# Mutating a nanobody against a bacterial SnoaL-like protein

The target is a bacterial SnoaL-like domain-containing protein.

Target sequence: MRRKIIEQFVEAINQQNVPQLIEMMAEDFQFIDTYGKSENKEAMKSGWPGYFEWFPDYQIEIEEYLANESCAVLIGRASGSYLGQAEKQWALPAAWKVVAADQQIKIWQVFCDSKKQLDSMK

Starting nanobody, numbered sequentially along the chain: QWQLVESGGGLVQAGGSLRLSCTASGFTFPSSQMGWYRQTAGNEREWVAWISSSGWTMYADSVKGRFTISRDNAKNTVYLQMNSLKPEDTAVYYCAAVVRRGRRGRYNEYWGQGTPVTVSS

Predicted starting complex, target first:
């Protein structure tokens, strides 16, 4: 059950389905970026659409799913293109720590070296 | 038809602060993405900060924690608050806008004339 909920959240990200993402986020949801900065559910109501404005083709490919009693770790790759422009493509290895409960996502934490993504915006 | 006008640049001592403003006209500001770039002589423009139409922000690593981009859609204005300034922040700062042109996948880019910032030690 927990794995299925997490996979549905990843699919919503890959579809840029902001309404579904908001519905699946718990009221105490936290997004934690690769620098350790935390954003709550209200902030991410503008965060998801803002991020997809920059990278409208953003995709996550999950290669490994690891879990214990408290959380799951997804290992894989992320990719996108700045403003969807082919010459501004980037791809990077990434990991995510995910906490899910009650059919919702409570924590979505990203680990990556974002340099290639940021460099695509130059 | 369109215009981006930067202001607020000048001379400041290291450790000081400046607030740059960029006022837009001639395009649909609330739906635009806005940003700041900077350029030193003989180099390409360097991205500094972006703000989406929904208010989400991103920053270059060199300015994170020191600079803040914000927007006021009622005034068609984007701001760059620059704190803890360093001599290496010396550059001409350019305001930029990205506006969707008609159908998806097409964008226009607009640039201001730039405002010089000098940070002295």
């Amino acid at each position: 059950m927990r794995r299925k909920i997490i996979e549905q959240f990843v699919e919503a990200i890959n579809q840029q389905n902001v309404p579904q993402l908001i519905e699946m986020m718990a009221e105490d949801f936290q997004f934690i970026d690769t620098y350790g900065k935390s954003e709550n559910k209200e902030a991410m109501k503008s965060g998801w659409p803002g991020y997809f404005e920059w990278f409208p083709d953003y995709q996550i490919e999950i290669e490994e799913y690891l879990a214990n009693e408290s959380c799951a770790v997804l290992i894989g790759r992320a990719s996108g293109s700045y403003l969807g422009q082919a010459e501004k493509q980037w791809a990077l290895p990434a990991a995510w720590k995910v906490v899910a409960a009650d059919q919702q996502i409570k924590i979505w934490q990203v680990f990556c070296d974002s340099k290639k993504q940021l460099d695509s915006m130059k | 038809q369109w215009q981006l006008v930067e202001s607020g640049g000048g001379l400041v001592q290291a450790g000081g602060s400046l607030r740059l403003s960029c006022t837009a006209s001639g395009f649909t500001f609330p739906s635009s993405q806005m940003g700041w770039y900077r350029q030193t002589a003989g180099n390409e423009r360097e991205w500094v900060a972006w703000i989406s139409s929904s208010g989400w922000t991103m920053y270059a690593d060199s300015v994170k924690g020191r600079f803040t981009i914000s927007r006021d859609n009622a005034k068609n204005t984007v701001y760059l608050q620059m704190n803890s300034l360093k001599p290496e922040d010396t550059a001409v700062y350019y305001c930029a806008a990205v506006v969707r042109r008609g159908r998806r996948g097409r964008y226009n880019e607009y640039w201001g004339q730039g405002t010089p910032v000098t940070v002295s030690s």

All structures and binding effects described here are computed, not measured.

## I51->L + S52->G

The first candidate, I51->L + S52->G, scores far below the starting design, which remains the incumbent. Both mutations lie in CDR2, where S52 rests against target G50 and W54, while I51 only grazes W54. The candidate has no reliable modelled pose. Glycine may remove useful packing or loosen the loop, but its effect cannot be separated from that of the leucine.

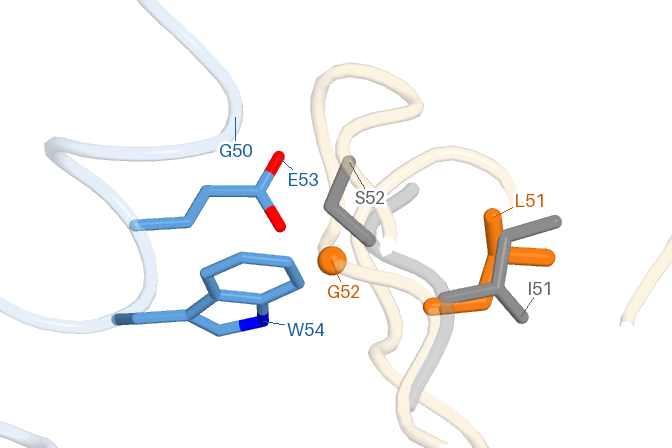
I51->L + S52->G overlaid on the earlier pose, with old side chains in gray, new ones in orange and target G50, E53 and W54 in blue. Here and below, any dashes link polar atoms that lie close in one sampled model; the text goes by what most predictions agree on, which may be fewer bonds.

## S52->Y

With S52->Y, predicted binding is greatly reduced. The serine sits against the target helix carrying G50 and W54, and with tyrosine in its place the nanobody cannot be positioned with confidence. The likely reason is that an aromatic ring needs more room than this close approach allows.

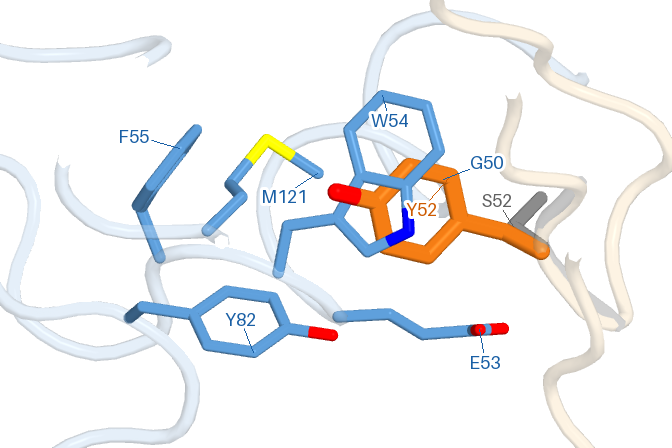
S52->Y overlaid on the earlier pose, among target G50, E53, W54, F55, Y82 and M121.

## W50->Q + S52->A

The predicted effect of W50->Q + S52->A is positive, and this candidate becomes the incumbent. In CDR2, Q50 keeps the tryptophan's hydrogen bond to target Y82 and its packing against W54 and M121, although it no longer packs against Y82. Binder A52 touches target G50 and W54 as the serine did. Elsewhere, binder W56 gains contact with target A43 and S46, while binder Y37 loses its hydrogen bond to the M121 backbone.

Smaller side chains may let CDR2 settle more comfortably around target W54, but neither mutation can be credited alone.

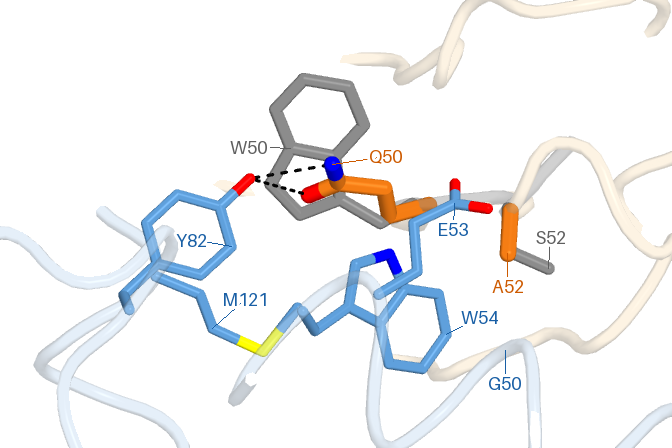
W50->Q + S52->A beside target G50, E53, W54, Y82 and M121.

## S53->T

S53->T leaves predicted binding essentially unchanged and is not carried forward. At this CDR2 position, serine and threonine both hydrogen-bond to target E53 through backbone and side chain. Threonine adds packing against E53, and binder Y37 regains its bond to the target M121 backbone, without evident benefit. Keeping the hydroxyl probably explains why the exchange is tolerated.

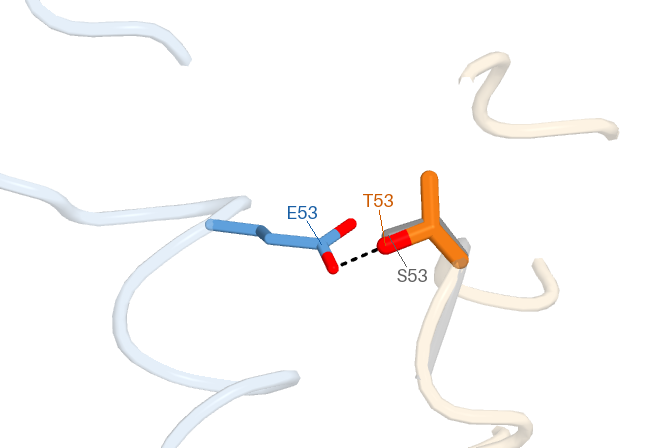
S53->T next to target E53.

## W56->L + Y107->K

The candidate carrying W56->L + Y107->K scores far below the incumbent. Binder W56 in CDR2 spreads across target E39, A43, M44, S46, G47, G50 and W54, while Y107 in CDR3 leans on target L83. With both rings replaced, no dependable pose emerges. Leucine covers less surface than tryptophan, and lysine may be a poorer partner for the nonpolar L83, so either mutation could be responsible.

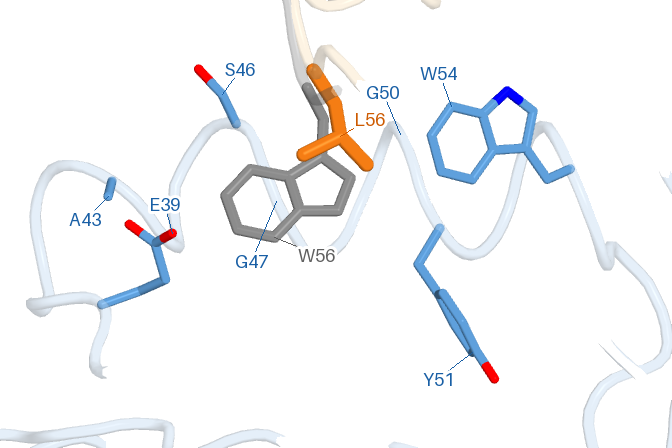
W56->L with target E39, A43, S46, G47, G50, Y51 and W54.

## Q33->I

Predicted binding is greatly improved by Q33->I, which joins the incumbent. In CDR1, the glutamine lies against target E53 and hydrogen-bonds to W54, whereas isoleucine packs against both. Binder Q50 now forms a hydrogen bond to target W54, and binder M58 loses contact with target L118.

A tryptophan offers both a broad nonpolar surface and a ring NH. The new arrangement plausibly serves both, with I33 supplying hydrocarbon and Q50 taking over the polar role.

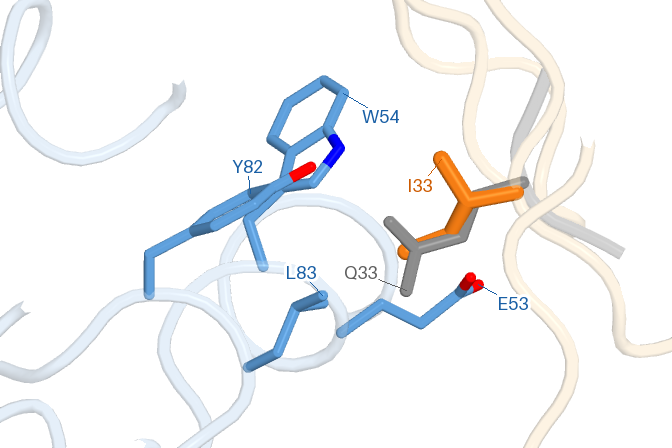
Q33->I beside target E53, W54, Y82 and L83.

## W56->A + V98->I

W56->A + V98->I scores above the incumbent, and both mutations are kept. Of the tryptophan's wide footprint, A56 retains only target W54, while I98 in CDR3 touches target L83 as valine did. Binder M58 and K64 gain contact with target F55 and Y35 respectively, and binder I33 loses its packing against E53 and W54.

These contacts do not readily explain the gain, and the two mutations are not separated. The result does suggest that a large side chain can touch much of the target and still be dispensable.

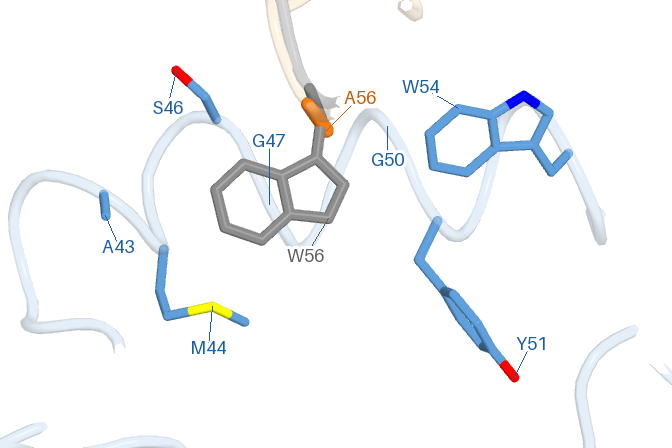
W56->A with target A43, M44, S46, G47, G50, Y51 and W54.

## I98->K

I98->K has a positive predicted effect and is carried forward. Where isoleucine meets only target L83, lysine lies along Y82 and L83 and hydrogen-bonds to the backbone of K122, the target's last residue. Binder I33 recovers its packing and Q50 packs against target Y82, while binder S54 loses a backbone bond to E53 and M58 leaves F55.

Lysine's long hydrocarbon stem and polar tip seem to suit this site well enough to outweigh the nearby positive charge of target K88.

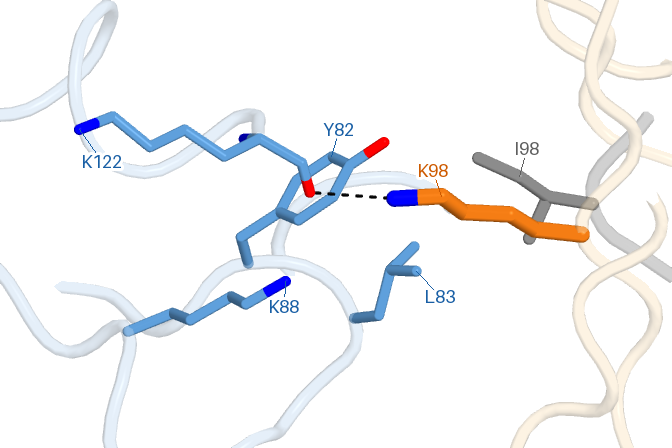
I98->K among target Y82, L83, K88 and K122.

## S54->N

S54->N reduces predicted binding, so the incumbent stands. This CDR2 serine nestles against target S46, bonds to it through its own backbone, and uses its hydroxyl to reach the backbones of S46 and G50. Asparagine keeps only a hydrogen bond to the S46 backbone. Its larger amide probably cannot reproduce the serine's close fit to the helix.

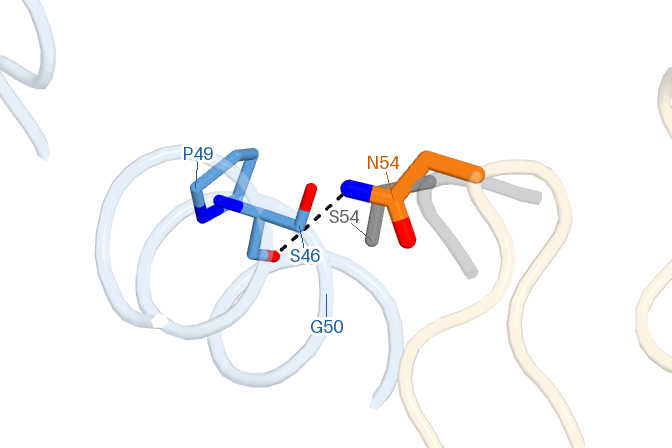
S54->N beside target S46, P49 and G50.

## Q50->Y + A52->Y

For Q50->Y + A52->Y, the predicted effect is strongly negative. In the incumbent, Q50 hydrogen-bonds to target W54, Y82 and the M121 backbone, and A52 fits against target G50 and W54. The candidate yields no trustworthy complex. Crowding is a reasonable inference, consistent with S52->Y, although the share of each tyrosine is unknown.

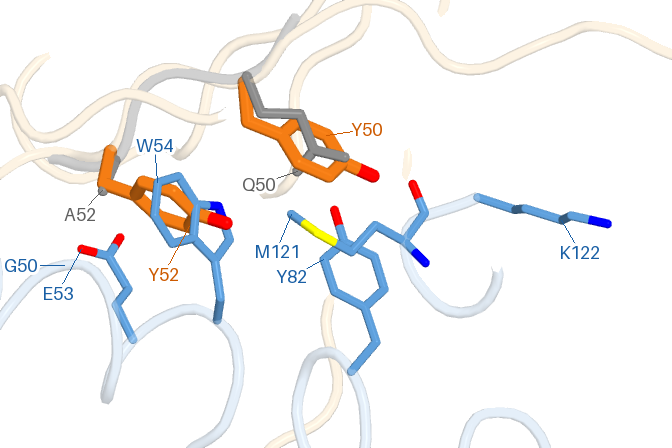
Q50->Y + A52->Y overlaid on the earlier pose, with target G50, E53, W54, Y82, M121 and K122.

## S53->R + G105->T

S53->R + G105->T scores below the incumbent. Arginine keeps the backbone hydrogen bond to target E53 and replaces the hydroxyl's bond with packing and a salt bridge. In CDR3, T105 settles against target G84, in a loop that the glycine only brushes. Meanwhile, binder I33 loses contact with target W54.

That loss, or the cost of ordering a flexible arginine, may outweigh the new contacts, but the decline cannot be assigned to one mutation.

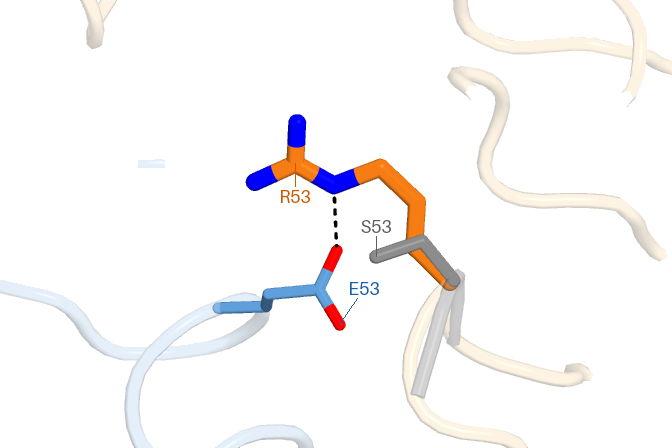
S53->R next to target E53.

## I33->H + A56->F

Predicted binding is sharply reduced with I33->H + A56->F. Both original residues touch target W54, and I33 also touches E53. The candidate's placement is too uncertain to show what replaces these contacts. Histidine brings polarity to a position where isoleucine does well, and phenylalanine adds bulk, though size alone is a weak explanation because earlier incumbents accommodate W56.

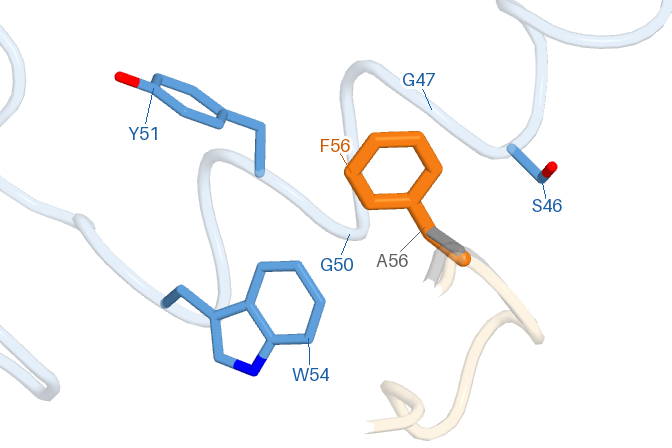
A56->F with target S46, G47, G50, Y51 and W54.

## T57->S + K98->V

The predicted effect of T57->S + K98->V is negative. Position 57 in CDR2 hardly reaches target W54 with either side chain. Valine at 98 gives up the lysine's contacts with target Y82 and K122 and only skims L83. Binder Q50 also loses its packing against Y82 and its bond to the M121 backbone, while framework W47 gains contact with target K122. The contacts point to position 98 as the likelier cause, although an effect of S57 is not excluded.

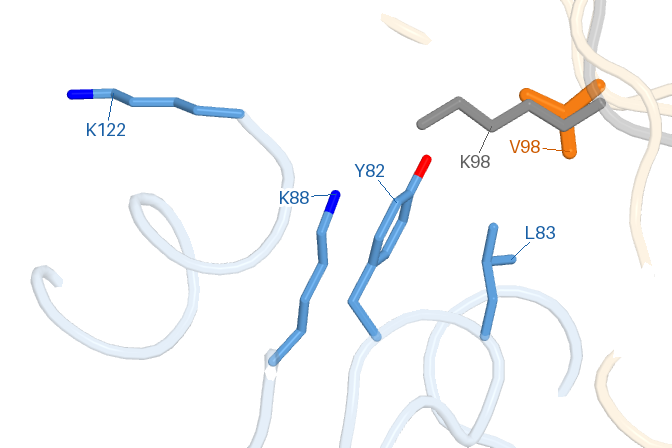
K98->V among target Y82, L83, K88 and K122.

## S53->Y

With S53->Y, the candidate scores far below the incumbent. The backbone hydrogen bond to target E53 survives, but the side-chain bond does not. Binder S54 gains a backbone bond to E53, and K98 is no longer close to target K88, yet neither change compensates. Together with the threonine and arginine candidates, this suggests that E53 is best met by a hydroxyl held close to the binder's backbone.

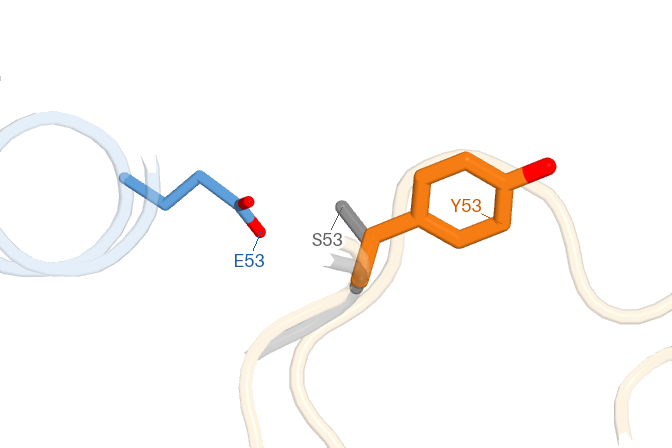
S53->Y next to target E53.

## I33->K

I33->K has a strongly negative predicted effect. Isoleucine packs against target E53 and W54, and although lysine could in principle pair with the glutamate, no convincing pose is found. Since isoleucine also scores far above glutamine, the site appears to favor nonpolar packing, and burying a charge there may be costly.

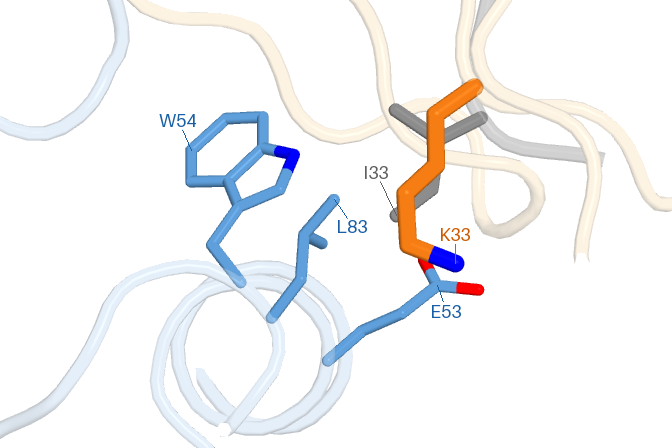
I33->K beside target E53, W54 and L83.

## Q50->W

Q50->W, a return to the starting residue, greatly reduces predicted binding. It removes the amide that bonds to target W54, Y82 and the M121 backbone, and the complex can no longer be modelled reliably. Tryptophan fits here in the starting design, so its effect evidently depends on context. The mutations accumulated since may leave it less room or make the glutamine's bonds more important.

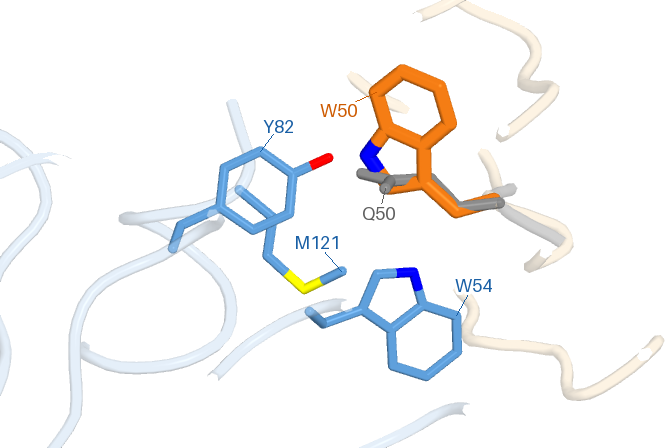
Q50->W with target W54, Y82 and M121.

## The final design and the target's preferences

The best design is the incumbent established by I98->K. Relative to the start it carries Q33->I + W50->Q + S52->A + W56->A + V98->K. Its predicted binding is greatly improved, and its interface is modelled with confidence.

Final sequence: QWQLVESGGGLVQAGGSLRLSCTASGFTFPSSIMGWYRQTAGNEREWVAQIASSGATMYADSVKGRFTISRDNAKNTVYLQMNSLKPEDTAVYYCAAKVRRGRRGRYNEYWGQGTPVTVSS

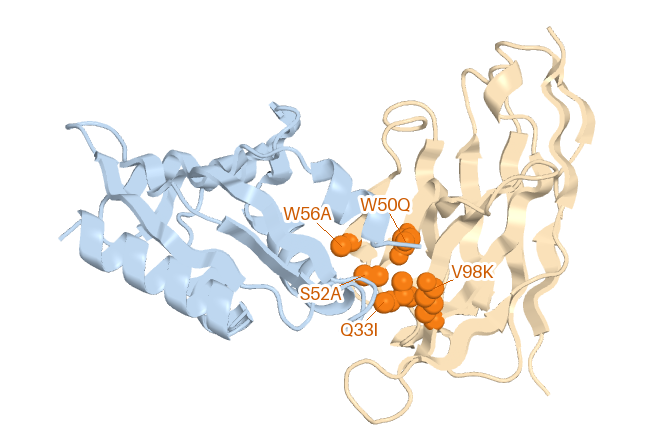
The final complex, with the target in pale blue, the binder in pale orange and side chains that differ from the start as orange spheres.

The predictions favor a binder that surrounds target W54 with modestly sized side chains: nonpolar I33, small A52 and A56, and M58, with Q50 supplying hydrogen bonds to target W54, Y82 and the M121 backbone. Along the same helix they favor short hydroxyl side chains, with serine or threonine at binder position 53 for target E53, and serine at 54 for target S46 and G50. At binder position 98, lysine is preferred, apparently because it spans target Y82 and L83 and reaches the K122 backbone.

Binder W47 against target L118 and M121, D61 and K64 against Y35, and Y107 against L83 complete the modelled interface, though none is tested alone. The predictions argue against aromatic rings at binder positions 52 and 53, lysine at 33, asparagine at 54, and a return to tryptophan at 50 once the other mutations are in place.